# Designing a minibinder for a YCII-related domain-containing protein

The target was a YCII-related domain-containing protein from Thiotrichales.

Target sequence: MQIHIIDIHYLATQEEIAKVRPLHRDFLDIGYNKGIFIASGPKTSNTGGIIIARGDIQEIKEFIKDDPFHTNKVAEYHFTSFDAVKHIPELANS

Starting binder: SPAMTEEQVLERALRRARAFLRELRRRARGSDAAEFRREARAIRRFIAFLRRELRRVRRAQAP

This is the structural model for those sequences.
């Protein structure tokens, strides 16, 4: 099963990020409802966030283009993918 | 009981984005119009995305 770590790095002030964050969270809810997002949250460093996703990387990259953080140009994204040869059963049931 | 349906999540998101856009336009009437135009374009893109997703979900529910 392909799992993707989506590393979000803020390119804007905390004030600018805070304006957009509610819309970004709505976008995340859509990803959860589509079954492609597994988990997400802010980094403890407060410099960005992490999204854990599953599925086709090209479809996920296309979906991410509609993230309000992307469209407002306040964050950049780095992708690291791996094959989850071991995983909890719940990850296979979506 | 279960979480919101996909349609309900999209409808809430659309209401919130439209409210955000209305407030942004109200502020733009009296200030830096160029900056508010940039922000408004970003919100309209998100509204367009939400509308596409809502059409997809509603079509999947039709006979």
């Amino acid at each position: 099963m392909q799992i993707h770590i989506i590393d979000i790095h803020y390119l804007a002030t905390q004030e600018e990020i805070a304006k957009v964050r509610p819309l970004h969270r709505d976008f995340l809810d859509i990803g959860y409802n589509k079954g492609i997002f597994i988990a997400s949250g802010p980094k403890t460093s407060n410099t960005g966030g992490i999204i854990i996703a599953r599925g086709d990387i090209q479809e996920i990259k296309e979906f991410i283009k509609d993230d309000p953080f992307h469209t407002n140009k306040v964050a950049e994204y780095h992708f690291t993918s791996f094959d989850a040869v071991k995983h909890i059963p719940e990850l296979a049931n979506s | 009981s279960p979480a919101m349906t996909e349609e309900q999540v999209l409808e809430r998101a659309l209401r919130r984005a439209r409210a955000f856009l209305r407030e942004l336009r109200r502020r733009a009437r009296g200030s830096d119009a160029a900056e508010f135009r940039r922000e408004a374009r970003a919100i309209r893109r998100f509204i367009a995305f939400l509308r596409r997703e809502l059409r997809r979900v509603r079509r999947a529910q039709a006979p």

All structures and binding effects described here were predicted by computation, and none was measured.

## The aromatic core and its flanks

The first variant was F20M/F46D/E53R. Binder F20 lay against target K19 and L23, F46 against target L23, F27 and P68, and E53 formed a salt bridge with target K34. Predicted affinity fell sharply, so the starting design remained the baseline. No reliable pose emerged. Placing aspartate on a nonpolar patch was a plausible cause, as was setting arginine opposite lysine.

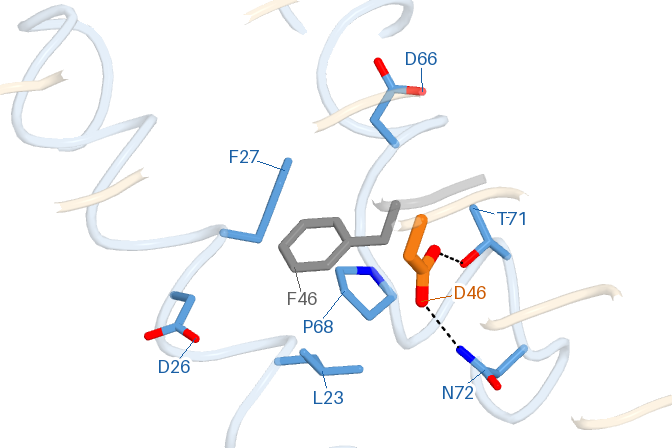
F46D among target L23, F27 and P68, with the old side chain gray, the new one orange and target residues blue. These views use one predicted model apiece and draw its polar contacts as dashes; the discussion ignores those that don't recur across predictions.

In E39Y/I43L/R52K, binder E39 and I43 had grazed target K19 and L23, respectively, while R52 paired with target D66. The variant ranked worse. Y39 met target K19 and V20, and L43 rested on L23, but K52 held no steady contact. The shorter lysine may have cost more than the added packing returned.

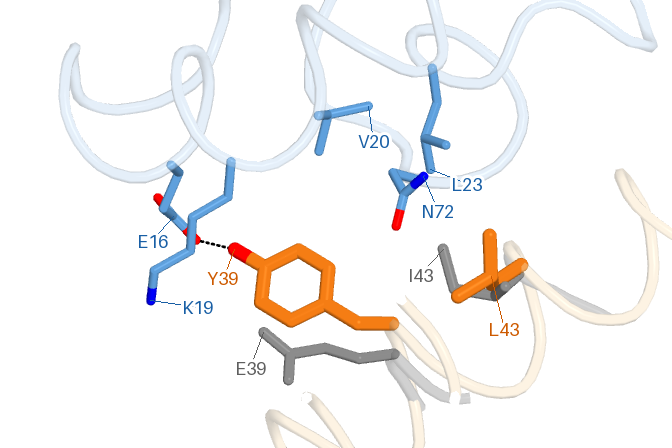
E39Y and I43L beside target K19, V20 and L23.

F49V/R52L/R56H replaced the ring lying against target F27, I30, F63 and D66, the arginine paired with D66, and another arginine near target K34. The result was a large predicted loss. V49 reached only D66, and neither L52 nor H56 engaged the target, suggesting a cost from losing both nonpolar packing and a salt bridge.

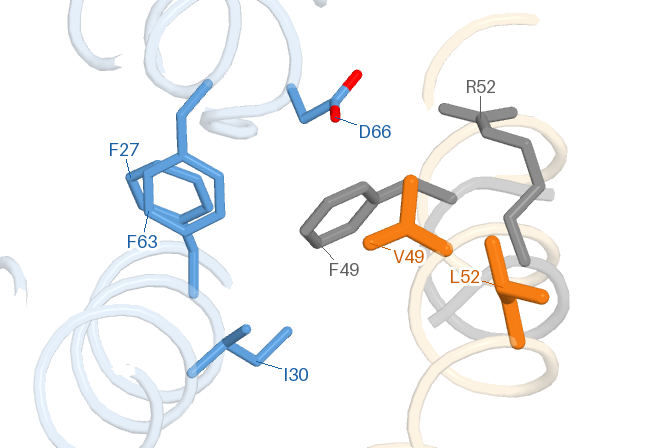
F49V and R52L near target F27, I30, F63 and D66.

R16L/F20L altered helix 1, where R16 formed a salt bridge with target D26 and F20 covered target K19 and L23. It was predicted to be strongly deleterious. The binder could not be placed with confidence. Leucine offers neither a charge nor a broad ring, and either absence could have mattered.

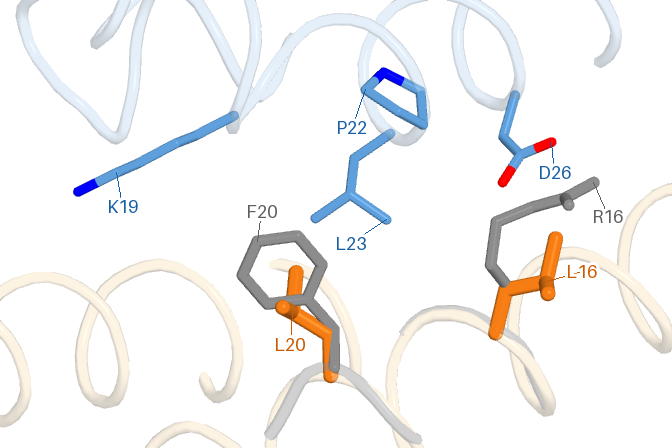
R16L and F20L, laid onto the earlier pose, near target K19, L23 and D26.

F49Y/R56W changed the ring on target F27, I30, F63 and D66, along with the arginine near target K34. The pair was predicted to be neutral and was not kept. Y49 packed only against D66 and W56 found no partner, while binder F46 lost target L23 and R52 lost its salt bridge. These contacts did not explain the tolerance.

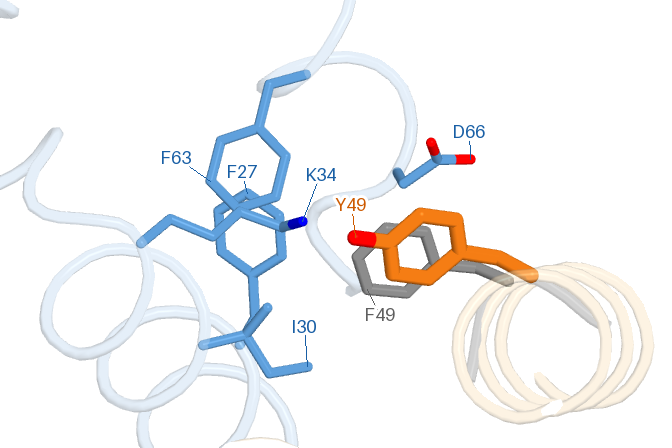
F49Y beside target F27, I30, F63 and D66.

## Along helix 2

E35T/I43T involved two peripheral residues: E35 had no steady partner, and I43 only brushed target L23. Predicted affinity rose, and this became the baseline. Neither threonine added contacts, but binder R16 now also lay against target P22 and L23. The benefit may have come indirectly, from a shift in how the helices sat.

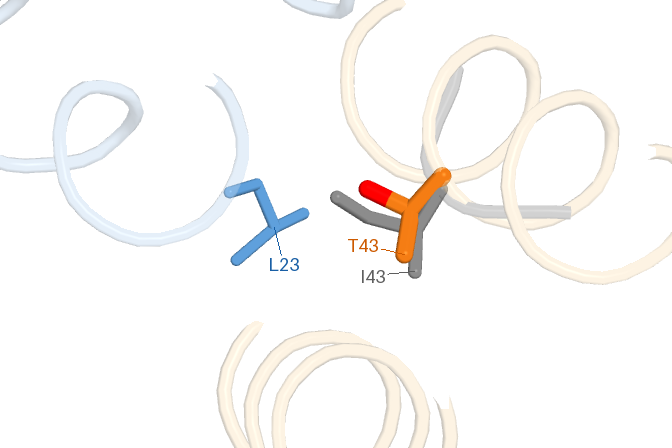
I43T next to target L23.

F46K/F49Y edited both rings adjoining target F27, with F46 also on target L23 and P68, and F49 on target I30, F63 and D66. The variant ranked far worse and gave no dependable pose. Since F49Y had been tolerated earlier, lysine's charge on a nonpolar surface was the likelier problem.

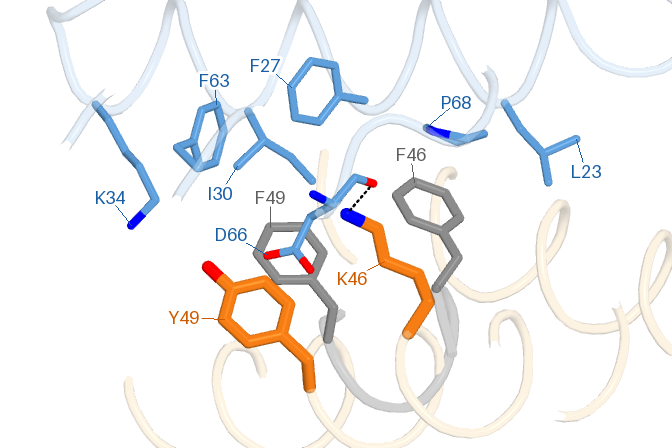
F46K and F49Y facing target L23, F27, F63 and P68.

R45E/R56Q removed two positive charges, one skimming target K65 and T71, the other close to target K34. Predicted affinity was essentially unchanged, and the baseline stood. E45 still skimmed T71, and Q56 had no lasting contact. Any repulsion relieved at these edges apparently counted for little.

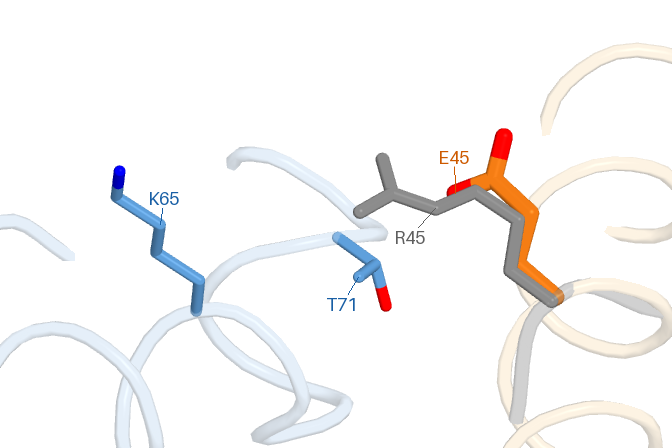
R45E near target K65 and T71.

F46V/R56F replaced the ring on target L23, F27 and P68 and the arginine beside target K34. It ranked about level and was set aside. V46 touched target P68 and T71, F56 made no steady contact, and binder F49 lost target I30. A smaller nonpolar residue seemed acceptable at 46, at least alongside F49.

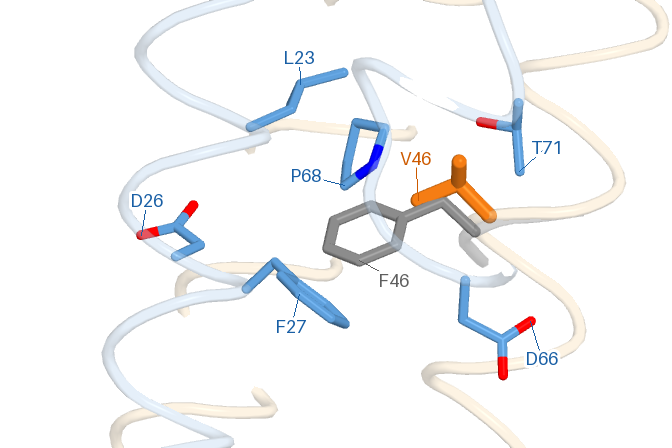
F46V among target L23, F27, P68 and T71.

In F49L/L50F, the ring on target F27, I30, F63 and D66 traded places with a leucine that just reached I30. This was expected to be a much weaker binder. With no trustworthy pose the reason was uncertain, but a ring at 50 apparently could not substitute for one at 49.

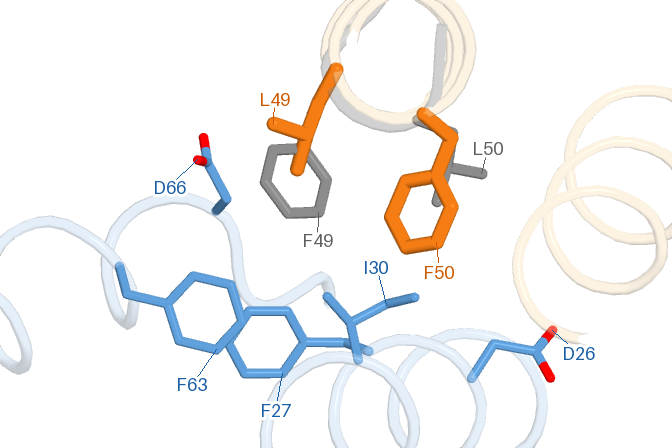
F49L and L50F near target F27, I30, F63 and D66.

E39D/F46V/F49Y combined an edit at the fringe of target N72 with changes to both rings on target F27. A large predicted loss followed. D39 remained marginal, V46 met target P68 and T71, and Y49 only target D66, while binder R16 left target P22 and L23. Each ring edit had been tolerated in a separate variant, so losing both contacts with F27 may have hurt, although E39D was not isolated.

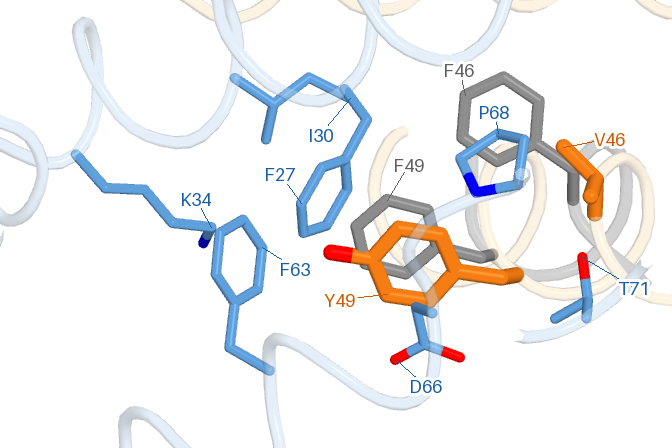
F46V and F49Y around target F27, D66, P68 and T71.

## The N-terminus and helix 1

A3V/M4L changed two loop residues with no steady hold on the target. The edits were predicted to be neutral and were dropped. Neither new side chain made contact, probably because the loop lay too far away.

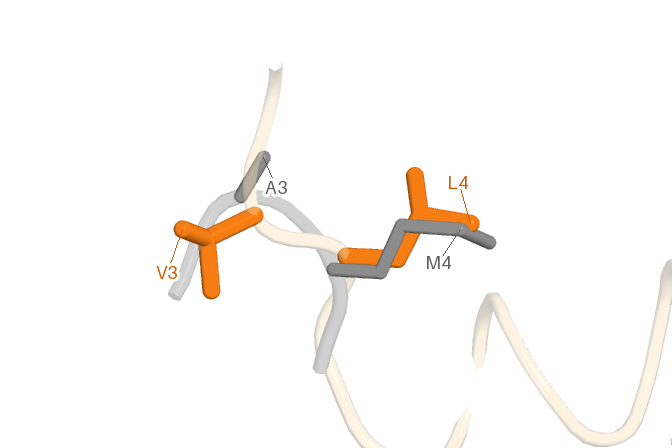
A3V and M4L, with no target residue close enough to draw.

R16F/F20E/R27V altered R16, which touched target P22 and L23 and paired with D26, as well as F20 on target K19 and L23, and R27 near K19. Predicted affinity fell. F16 retained the P22 and L23 packing but not the salt bridge, and E20 scarcely reached L23. Those losses probably outweighed any relief of repulsion by V27.

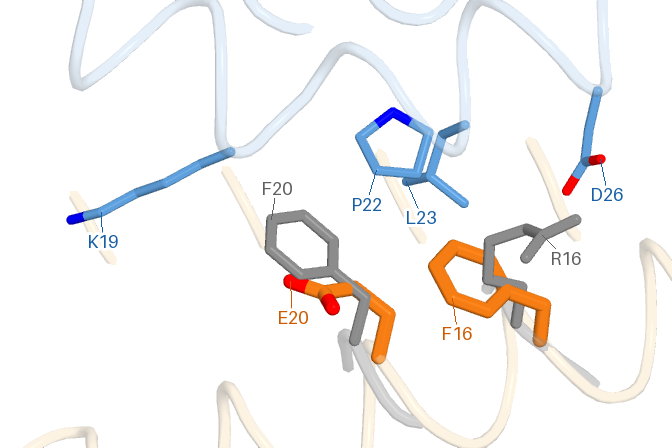
R16F and F20E opposite target K19, P22, L23 and D26.

## Contacts around target I30, T71 and N72

E39Q/F46Y/F49Y changed the glutamate grazing target N72 and added a hydroxyl to each ring on the target patch of L23, F27, I30, F63 and P68. It brought a predicted gain and became the baseline. Q39 hydrogen-bonded to N72, binder R27 paired with target E16, and V9 met target I30. However, Y46 kept only P68, Y49 made just glancing contacts, and R16 lost packing. The new polar contacts may have compensated, though no single edit could be credited.

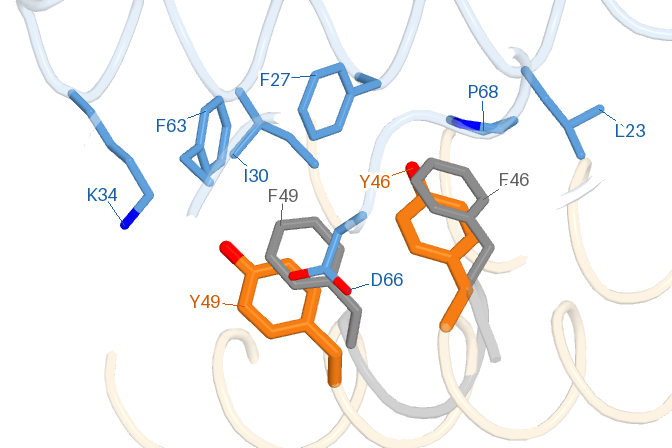
F46Y and F49Y near target F27, I30, D66 and P68.

V9A/E53D shortened the valine on target D29 and I30 and the glutamate paired with target K34. It ranked far worse. D53 preserved the salt bridge, whereas A9 only brushed target D29 and N33, making lost packing at position 9 the likelier cause.

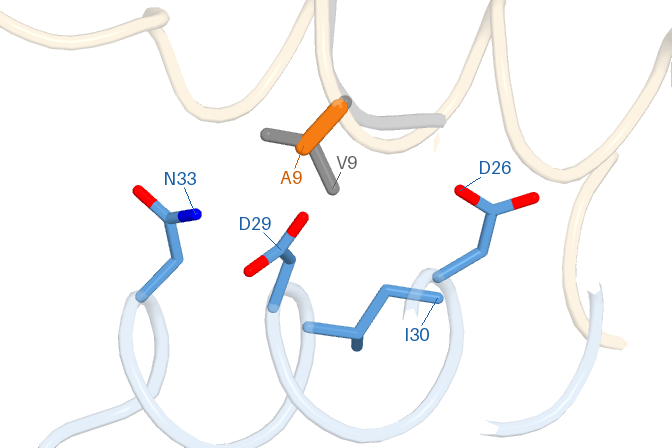
V9A beside target D29, I30 and N33.

V9I/A42G enlarged that same valine on target D29 and I30 and removed the methyl group resting on target T71. The pair was predicted to be beneficial and was carried forward. I9 extended its packing to target N33, and the G42 backbone hydrogen-bonded to T71. Binder R16 regained its packing, although the R27 salt bridge and the Q39 bond to target N72 disappeared. A closer fit at either edited site could explain the gain.

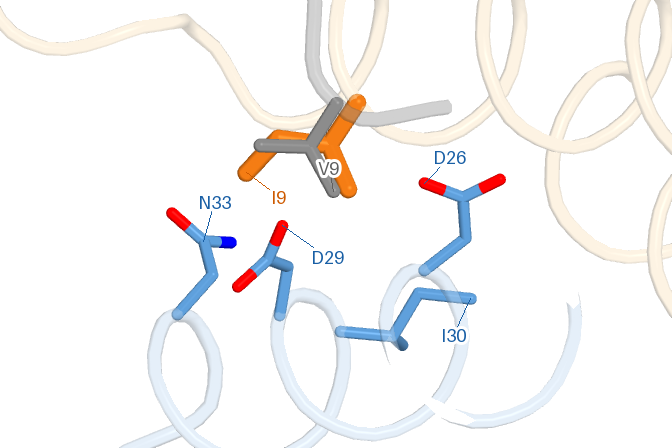
V9I beside target D29, I30 and N33.

## The connecting loop and the rim

A28L/D32P changed residues in helix 1 and the following loop, neither in steady contact with the target. Predicted affinity held level, leaving the baseline in place. L28 and P32 also stayed clear, which probably explained the indifference.

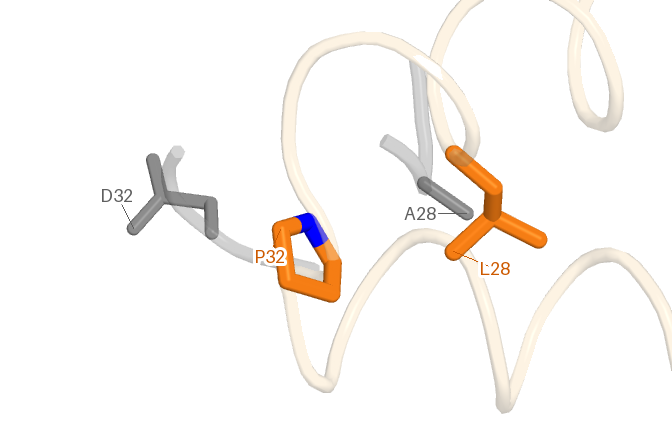
A28L and D32P, with no target residue near enough to show.

In T35E/R45K/Q61N, T35 had lightly touched target E16, R45 had leaned on target T71, and Q61 had no partner. The variant ranked about the same and was not adopted. K45 preserved the T71 contact and N61 remained free. E35 packed against E16, where added contact and charge repulsion may have cancelled.

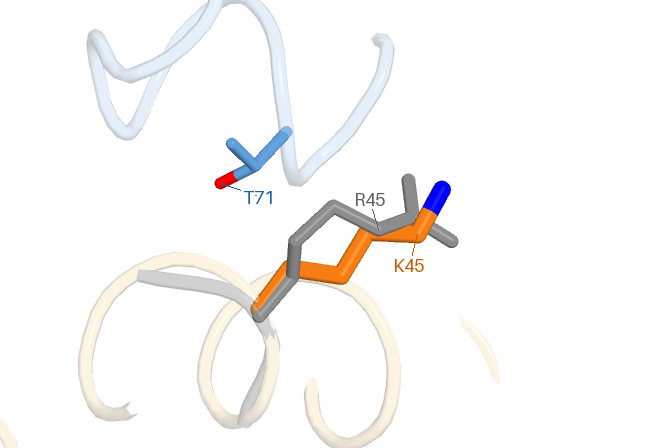
R45K next to target T71.

## The interface as a whole

The best design was the baseline established by V9I/A42G. It carried V9I/E35T/E39Q/A42G/I43T/F46Y/F49Y, ranked far better than the start, and had a confidently predicted interface.

Final binder: SPAMTEEQILERALRRARAFLRELRRRARGSDAATFRRQARGTRRYIAYLRRELRRVRRAQAP

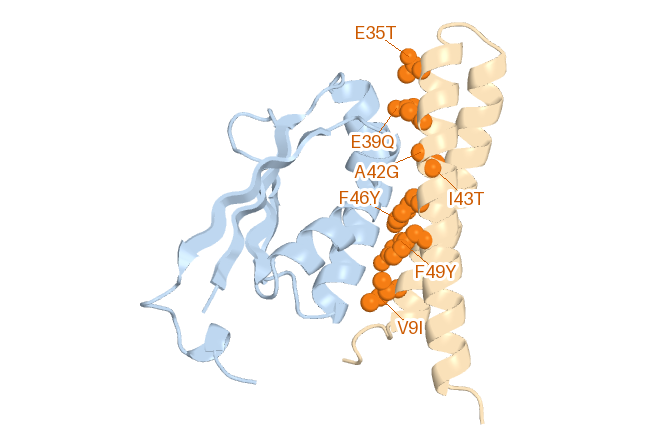
The final complex, with the target pale blue, the binder pale orange and side chains that differ from the start as orange spheres.

On helix 1, the predictions favored a branched nonpolar residue at 9 against target D29, I30 and N33, arginine at 16 for target D26, and phenylalanine at 20 across target K19, V20 and L23. On helix 2, they favored aromatic residues at 46 and 49 around target F27. In the final model, Y46 also hydrogen-bonded to the target L23 backbone. Around this core, the preferred design paired Q39, G42 and E53 with target E16, T71 and K34, respectively, and kept threonines at 35 and 43. All these preferences were inferred from combined edits.

The changes to avoid were those accompanying predicted losses: a charge at 46, an aliphatic residue at 49, valine at 46 together with tyrosine at 49, alanine at 9, and joint replacement of R16 and F20. Edits at 45, 56 and the loop positions offered little predicted advantage.